The target was a flavodoxin-like domain-containing protein from Candidatus Paceibacterota, possibly a single domain of the full protein, and the starting design was a 94-residue minibinder.

Target sequence: MTVSIIYATYSNSTTMASEVLKQALEAAGHAVSMSMAYEATPEMLKPADLVVLASPSWDFNDEEGQPHEDFFAFFEKMPKDVFSGKNCALLGLGDKNYNKFCGAVDVLRNQLEEFGSKITSEPLRLDQYYLNEAQCVEEIKSWAGEIVK

Starting design: MSRSDRHELEEHYRSFAAAAREAVRLEREFAQSGHPDSDELRDLIEDIEDFLERLQNALENDSDFDDLDEVRARVRDLFRRFFALRAESGGPPF

The two are predicted to dock like this:
């Protein structure tokens, strides 16, 4: 399976989580690429069997549970036909101490559904990556097996 | 430096500027309460401010900077320390 991981990050934790996912999928024999949402193009996504969107959720200056702002530009530049019928999965990083734990996942899910994507796996929502790194790594490895079924 | 590399460094600069503001606020709280990790937090603030200066120089010069992998390793180290100390205060991440 060819997997494209599209990510954005503030504190590098989403990058690290995406690298763990990439390595787990490659160990299972899949072809995996990682690209920042900032630089992603339709040509990068068209050949992928599965597109994973990975985003933190940050509350800052009274904004609640939003995805990284690069994802808003990402969806504006992508033709809807790239996502129509496309298999997608969602990886969120957040903090359960906030009202909207991994709210970015919900925003991104709604956008993918509007574009006609197929989200066949439960999103993965990681809590406080820097404090729970070993547990988060285990969750990512297990989830990697689920998203390729 | 490539446009993608510049974008990443700008993201790191913005994130650490916010982290520095929060760390200074937490240091004031730790100092007022006599928190045992007050010195560790002051050391972290200094390290973040030094890193911000390095990021700014790299962005302004648009020339040689440390290997991007070394930058990312520094980012991970500083954020691990920051979130560990912030968790001791019981406050949420920024």
């Amino acid at each position: 399976m060819t997997v494209s991981i599209i990510y954005a990050t503030y504190s590098n934790s989403t990058t690290m989580a995406s690298e763990v996912l990439k390595q787990a999928l490659e160990a299972a024999g899949h072809a995996v690429s990682m690209s920042m949402a900032y630089e992603a193009t339709p040509e990068m996504l068209k050949p992928a069997d599965l597109v994973v969107l990975a985003s933190p959720s940050w509350d800052f200056n009274d904004e609640e549970g939003q995805p990284h702002e690069d994802f808003f530009a990402f969806f504006e530049k992508m033709p809807k036909d790239v996502f129509s019928g496309k298999n997608c999965a969602l990886l969120g990083l957040g903090d359960k101490n906030y009202n909207k734990f991994c709210g970015a996942v919900d925003v991104l899910r709604n956008q993918l559904e509007e574009f006609g994507s197929k989200i066949t796996s439960e999103p993965l929502r990681l809590d406080q990556y820097y404090l729970n790194e070993a547990q988060c790594v285990e969750e990512i490895k297990s989830w990697a097996g689920e998203i390729v079924k | 430096m490539s446009r993608s590399d510049r974008h990443e460094l700008e993201e790191h600069y913005r994130s650490f500027a916010a982290a520095a503001r929060e760390a200074v606020r937490l240091e004031r709280e730790f100092a007022q309460s006599g928190h045992p990790d007050s010195d560790e937090l002051r050391d972290l603030i200094e390290d973040i401010e030094d890193f911000l200066e390095r990021l700014q120089n790299a962005l302004e010069n648009d020339s040689d900077f440390d290997d991007l992998d070394e930058v990312r390793a520094r980012v991970r180290d500083l954020f691990r320390r920051f979130f560990a100390l912030r968790a001791e205060s019981g406050g949420p991440p920024f």

The binder engaged the target through helix 1, helix 3 and its C-terminal loop. Helix 1 made mostly polar contacts, including with the target's acidic Glu39, Glu69 and Asp70. Helix 3 lay against the target's Ser11, Asn12, Met16, Trp58, Tyr130 and Leu131 and formed a salt bridge to its Glu133, while the loop rested on the target's Trp58, Phe60 and Tyr98. All structures and binding outcomes described here were predicted in silico, and none was measured.

## Trial 1: Ser4Ala

Ser4Ala was predicted to be neutral for binding. In binder helix 1, the serine's hydrogen bond to target Glu39 gave way to simple packing, suggesting that the hydroxyl was dispensable. The parent sequence was retained.

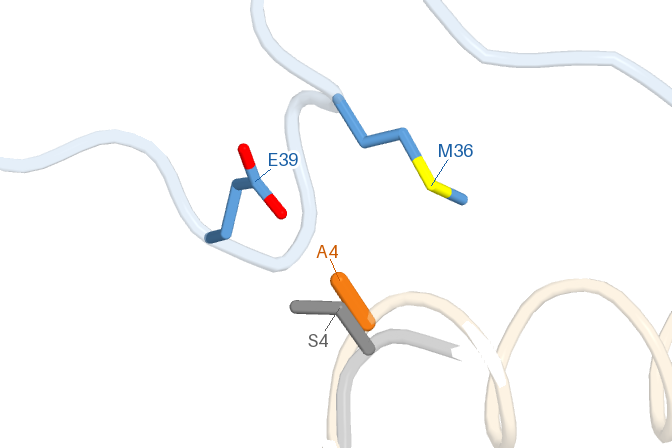
Ser4Ala with target Met36 and Glu39, showing, as in all close-ups, the old side chain in gray, the new one in orange and target residues in blue. Only one of the repeated predictions is pictured each time, with dashes for its possible hydrogen bonds; some don't hold up in repeat predictions, and the text doesn't count them.

## Trial 2: Arg86Leu

The binder was altered by Arg86Leu, and its predicted grip loosened. The helix 3 arginine had only grazed target Tyr98, and the variant could not be placed reliably on the target. The contacts therefore left the loss unexplained, and Arg86 was kept.

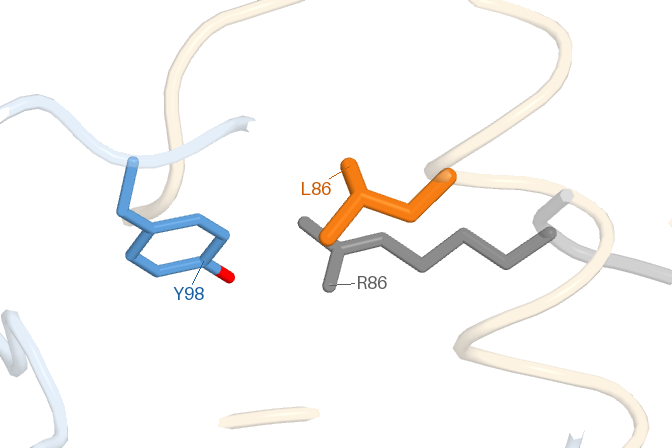
Arg86Leu with target Tyr98.

## Trial 3: Arg76Ser

Arg76Ser helped predicted binding. The helix 3 arginine had lain against target Met16, whereas serine hydrogen-bonded to target Asn12 and packed against Tyr130. Binder Ser15 and Arg72 also gained packing against target Tyr10 and Asn12, respectively. A short polar side chain may have let the helix settle more snugly against the target's Asn12 loop. This variant became the parent sequence.

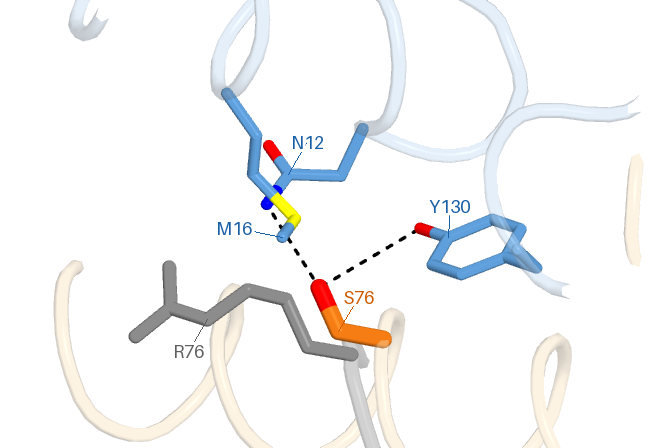
Arg76Ser with target Asn12, Met16 and Tyr130.

## Trial 4: Pro93Gln

Following Pro93Gln, the complex showed essentially unchanged predicted binding. In the binder's C-terminal loop, glutamine preserved the proline's packing against target Tyr98, added a backbone hydrogen bond to it and reached target Asp95. The extra contacts brought no evident benefit, and the mutation was not adopted.

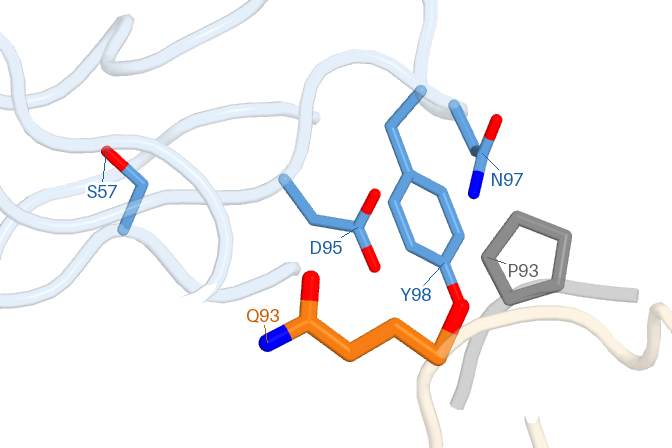
Pro93Gln with target Ser57, Asp95, Asn97 and Tyr98.

## Trial 5: Pro92Met

Pro92Met amounted to a neutral change in the prediction. In the parent sequence this loop proline no longer had a stable target contact, and methionine merely brushed target Tyr98, probably too lightly to matter. Proline was retained.

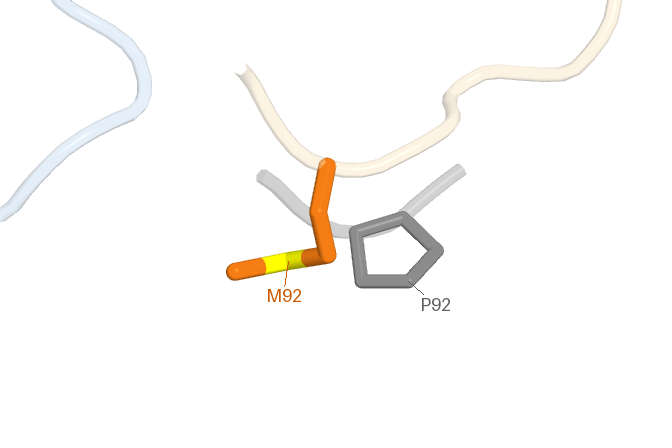
Pro92Met, with no target residue near enough to be drawn.

## Trial 6: His12Phe+Ser15Gly

The His12Phe+Ser15Gly variant was predicted to bind the target far better. In binder helix 1, His12 had scarcely reached target Tyr10, whereas Phe12 packed against target Asn12. Ser15 had hydrogen-bonded to the backbone of target Tyr10 and packed against Tyr10 and Trp58, both of which glycine only skimmed. Binder His7 also gained packing against target Asp70.

The phenyl ring may have supplied a better packing surface, and removing the serine side chain may have made room beside the target's aromatic loop residues. Neither mutation was tested alone, so the gain belonged to the pair, and both entered the parent sequence.

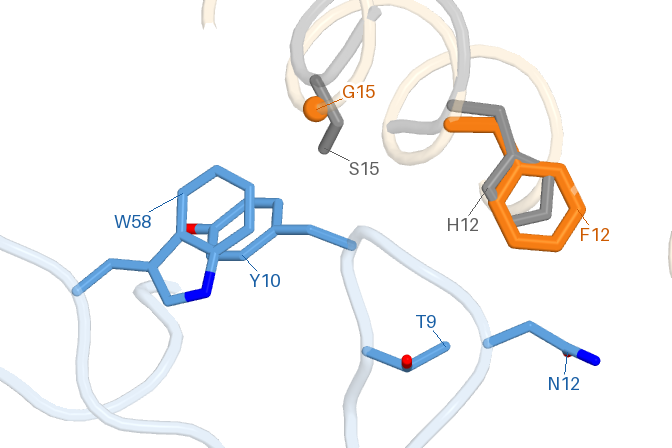
His12Phe+Ser15Gly with target Thr9, Tyr10, Asn12 and Trp58.

## Trial 7: Gly91Lys

Gly91Lys was neutral for predicted binding. Neither residue held a contact with the target from this loop position, so the added charge apparently found no partner. Binder Phe79 gained packing against target Trp58, but the parent sequence stood.

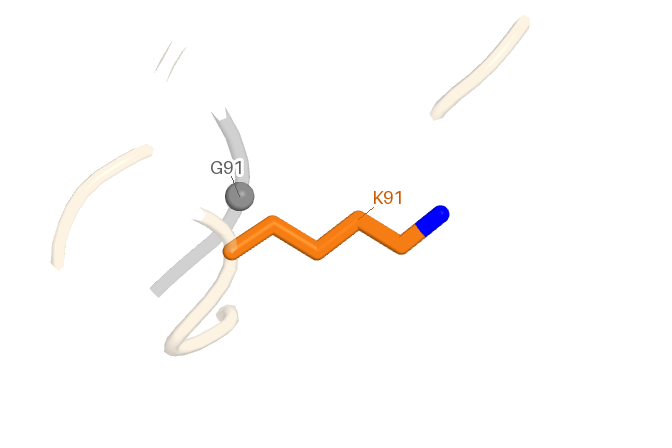
Gly91Lys, with no target residue within drawing range.

## Trial 8: Glu11Asn

Glu11Asn tightened the binder's predicted grip. The helix 1 glutamate had hydrogen-bonded to target His68, but placed its negative charge close to target Glu69 and Asp70. Asparagine kept the bond to His68 and added one to Asp70, while binder Arg14 gained packing against target Tyr10. The neutral amide probably relieved repulsion and, unlike a carboxylate, could donate a hydrogen bond to the acidic patch. The mutation was carried forward.

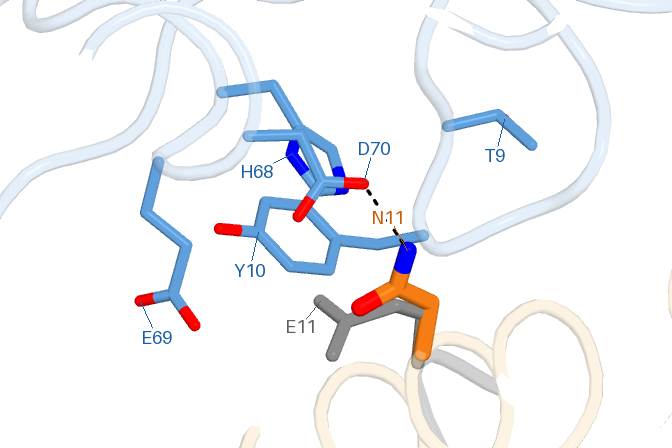
Glu11Asn with target Thr9, Tyr10, His68, Glu69 and Asp70.

## Trial 9: Phe79His+Ser89Pro

Phe79His+Ser89Pro hurt predicted binding. In binder helix 3, histidine packed against target Ser11 and Tyr130 as phenylalanine had, and position 89 stayed clear of the target. A more polar ring or a proline disturbing the helix could have been responsible, but this trial could not distinguish them. Both mutations were discarded.

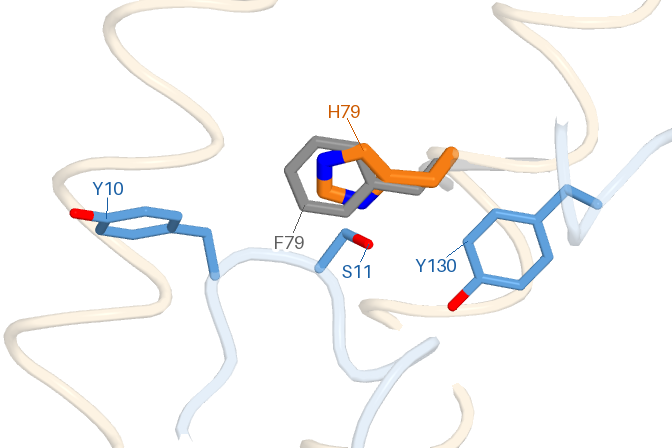
Phe79His with target Tyr10, Ser11 and Tyr130.

## Trial 10: Glu8Val+Arg72Asn

Following Glu8Val+Arg72Asn, the modelled complex showed impaired binding. Valine in helix 1 maintained the glutamate's packing against target Met36. In helix 3, Arg72 had packed against target Asn12 and bonded to it through the backbone, whereas asparagine hardly reached it. Hydrogen bonds were also lost from binder Asn11 to target Asp70, and from binder Ser76 to target Asn12 and Tyr130. The pair appeared to unsettle both helices' contacts, although neither mutation could be singled out, and it was dropped.

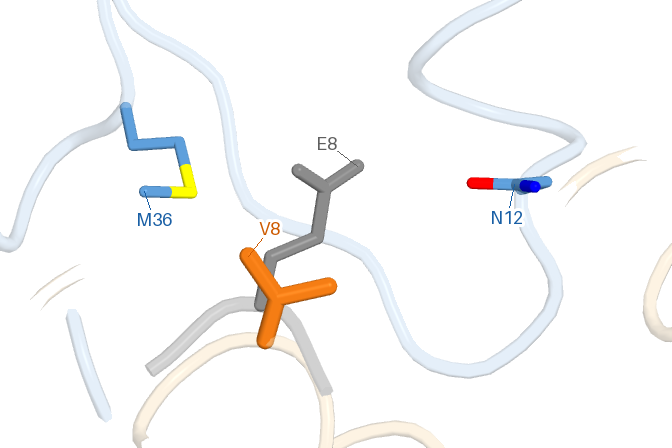
Glu8Val with target Asn12 and Met36.

## Trial 11: Phe79His

Phe79His on its own was a predicted setback, so it did not need the proline of trial 9 to cause a loss. Histidine again packed against target Ser11 and Tyr130, while binder Glu8 lost its contact with target Met36. The site seemed to prefer the larger, more hydrophobic phenyl ring, which was kept.

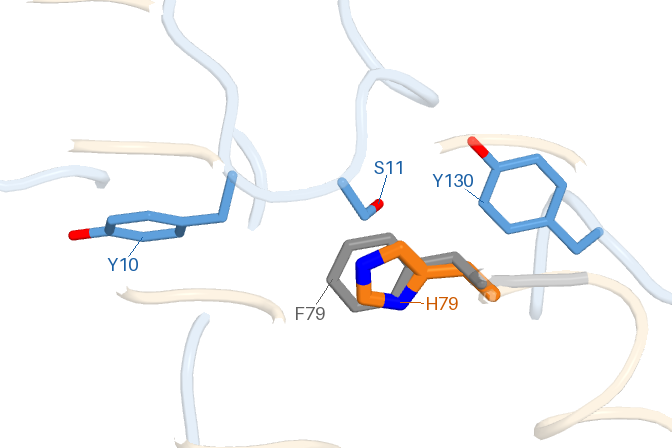
Phe79His beside target Tyr10, Ser11 and Tyr130.

## Trial 12: Val75Leu+Phe94Leu

The Val75Leu+Phe94Leu variant was predicted to bind worse. Binder position 75, in helix 3, packed against target Ser11 with either side chain, and the terminal position 94 remained only marginally in touch with target Tyr98. These similar contacts offered no explanation, and neither mutation was retained.

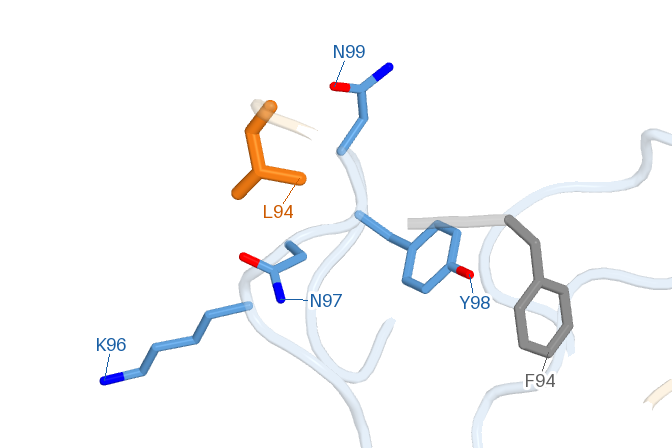
Phe94Leu with target Lys96, Asn97, Tyr98 and Asn99, with the old binder superposed on the new pose.

## Trial 13: Pro93Gln

Pro93Gln, retested in the current parent sequence, was again predicted to be neutral. This time neither proline nor glutamine made a lasting target contact, consistent with a loop that contributed little. Proline stayed.

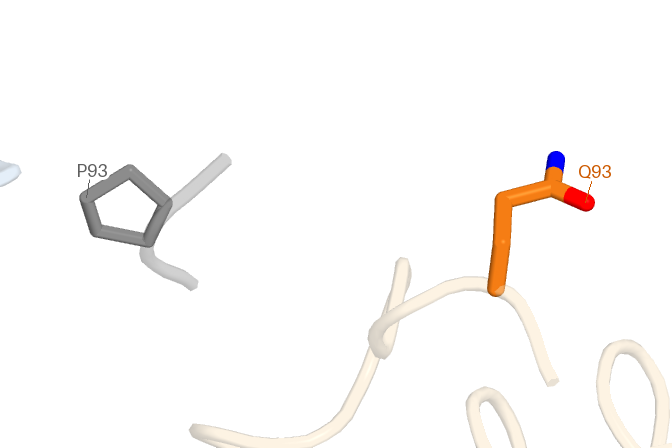
Pro93Gln, with the old binder superposed on the new pose and no target residue near enough to be drawn.

## Trial 14: Ser4Arg+Phe94Tyr

Ser4Arg+Phe94Tyr left the predicted grip about as it was. In helix 1, arginine replaced the serine's hydrogen bond to target Glu39 with a salt bridge, hydrogen-bonded to target Tyr7 and packed against target Met36. At the binder's terminus, a faint contact with target Tyr98 was exchanged for one with Asp59. A salt bridge at the interface edge may gain little over contact with water, and the pair was not adopted.

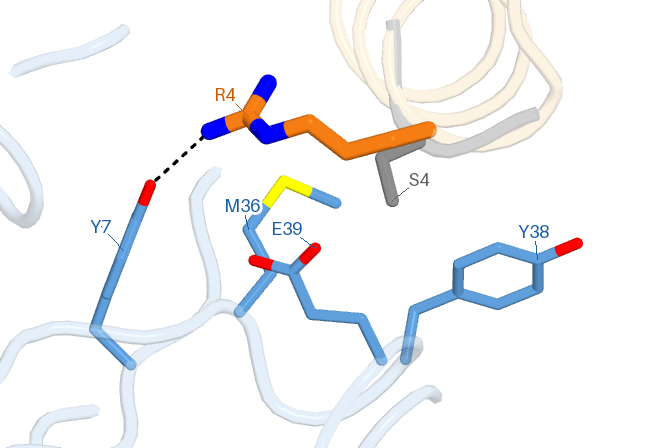
Ser4Arg with target Tyr7, Met36, Tyr38 and Glu39.

## Trial 15: Ser76Asp+Arg80Met

Ser76Asp+Arg80Met weakened predicted binding. In helix 3, aspartate preserved the serine's hydrogen bonds to target Asn12 and Tyr130. Methionine still packed against target Tyr130 but lacked the arginine's salt bridge to Glu133, and binder Asn11 lost its bond to target Asp70. Together the mutations made the binder more negative against an acidic target, a plausible cause that could not be assigned to either alone. Both were discarded.

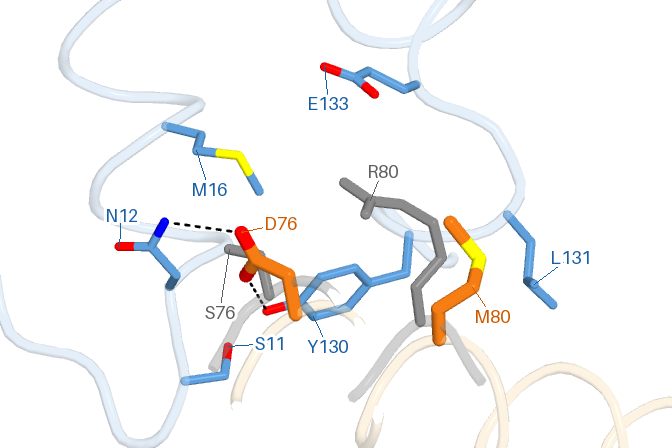
Ser76Asp+Arg80Met with target Ser11, Asn12, Met16, Tyr130, Leu131 and Glu133.

## Trial 16: Asn11Tyr+Phe79Lys

Following Asn11Tyr+Phe79Lys, predicted binding was severely impaired. Binder Asn11 had hydrogen-bonded to target His68 and Asp70, and binder Phe79 had packed against target Ser11 and Tyr130. The variant had no dependable pose, so its contacts were unknown. Bulk at a compact polar site, charge at a hydrophobic one, or both may have been responsible. The parent sequence was retained.

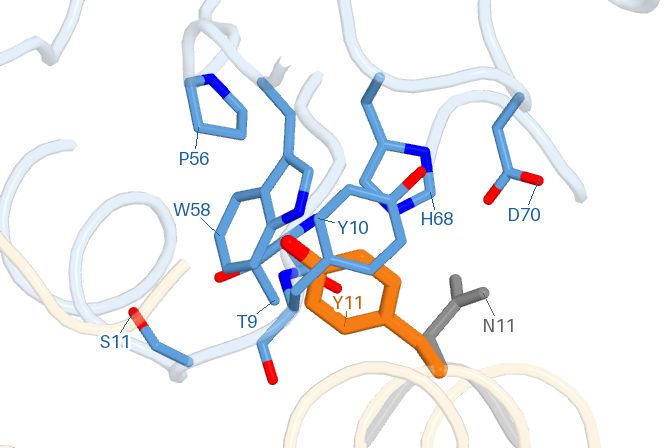
Asn11Tyr with target Thr9, Tyr10, Ser11, Pro56, Trp58, His68 and Asp70, with the variant superposed on the earlier design's pose.

## Trial 17: Gly91Lys

Gly91Lys, repeated in the current parent sequence, was once more a neutral change in the prediction. This loop position made no persistent target contact with either residue, and glycine was kept.

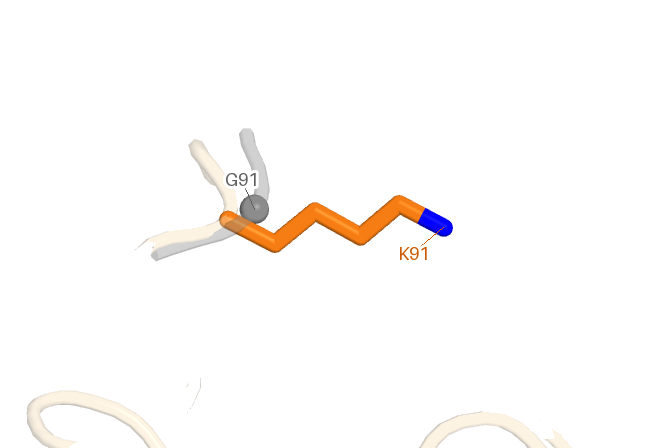
Gly91Lys, with no target residue close enough to be shown.

## Final design

The best design was the trial 8 variant, carrying Glu11Asn+His12Phe+Ser15Gly+Arg76Ser. It was predicted to bind far better than the starting design, with a confidently modelled interface.

Final sequence: MSRSDRHELENFYRGFAAAAREAVRLEREFAQSGHPDSDELRDLIEDIEDFLERLQNALENDSDFDDLDEVRARVSDLFRRFFALRAESGGPPF

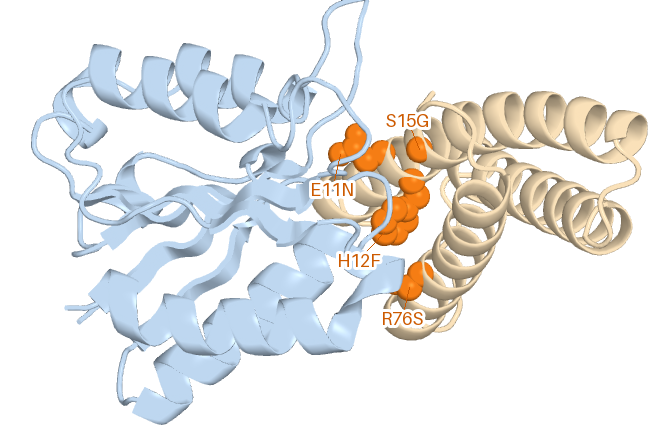
The whole final complex, with the target in pale blue, the binder in pale orange and side chains that differ from the start as orange spheres.

## What the predictions favor

Helices 1 and 3 carried the modelled interface. In helix 1, the predictions favored a compact, neutral hydrogen-bonding residue at position 11, facing target His68 and Asp70, with Arg14 pairing with target Glu69. They also favored, as a pair, phenylalanine at 12 against target Asn12 and glycine at 15 near target Tyr10 and Trp58.

In helix 3, they favored a small polar serine at 76, bonded to target Asn12 and Tyr130, and a hydrophobic ring at 79, against target Ser11 and Tyr130. Arg86, which in the final model engaged target Asp95 and Tyr98, was preferred to leucine. Binder Arg72 and Val75 contacted the target's Ser11–Asn12 loop, and binder Arg80 and Phe83 packed on target Tyr130, with Arg80 also pairing with Glu133. Their individual contributions were not isolated.

The predictions argued against negative charge beside target Glu69 and Asp70, a polar replacement for binder Phe79, and combined changes that cost the contacts of binder Arg72 or Arg80. Extra contacts from binder position 4 or loop positions 91–93 brought no predicted advantage.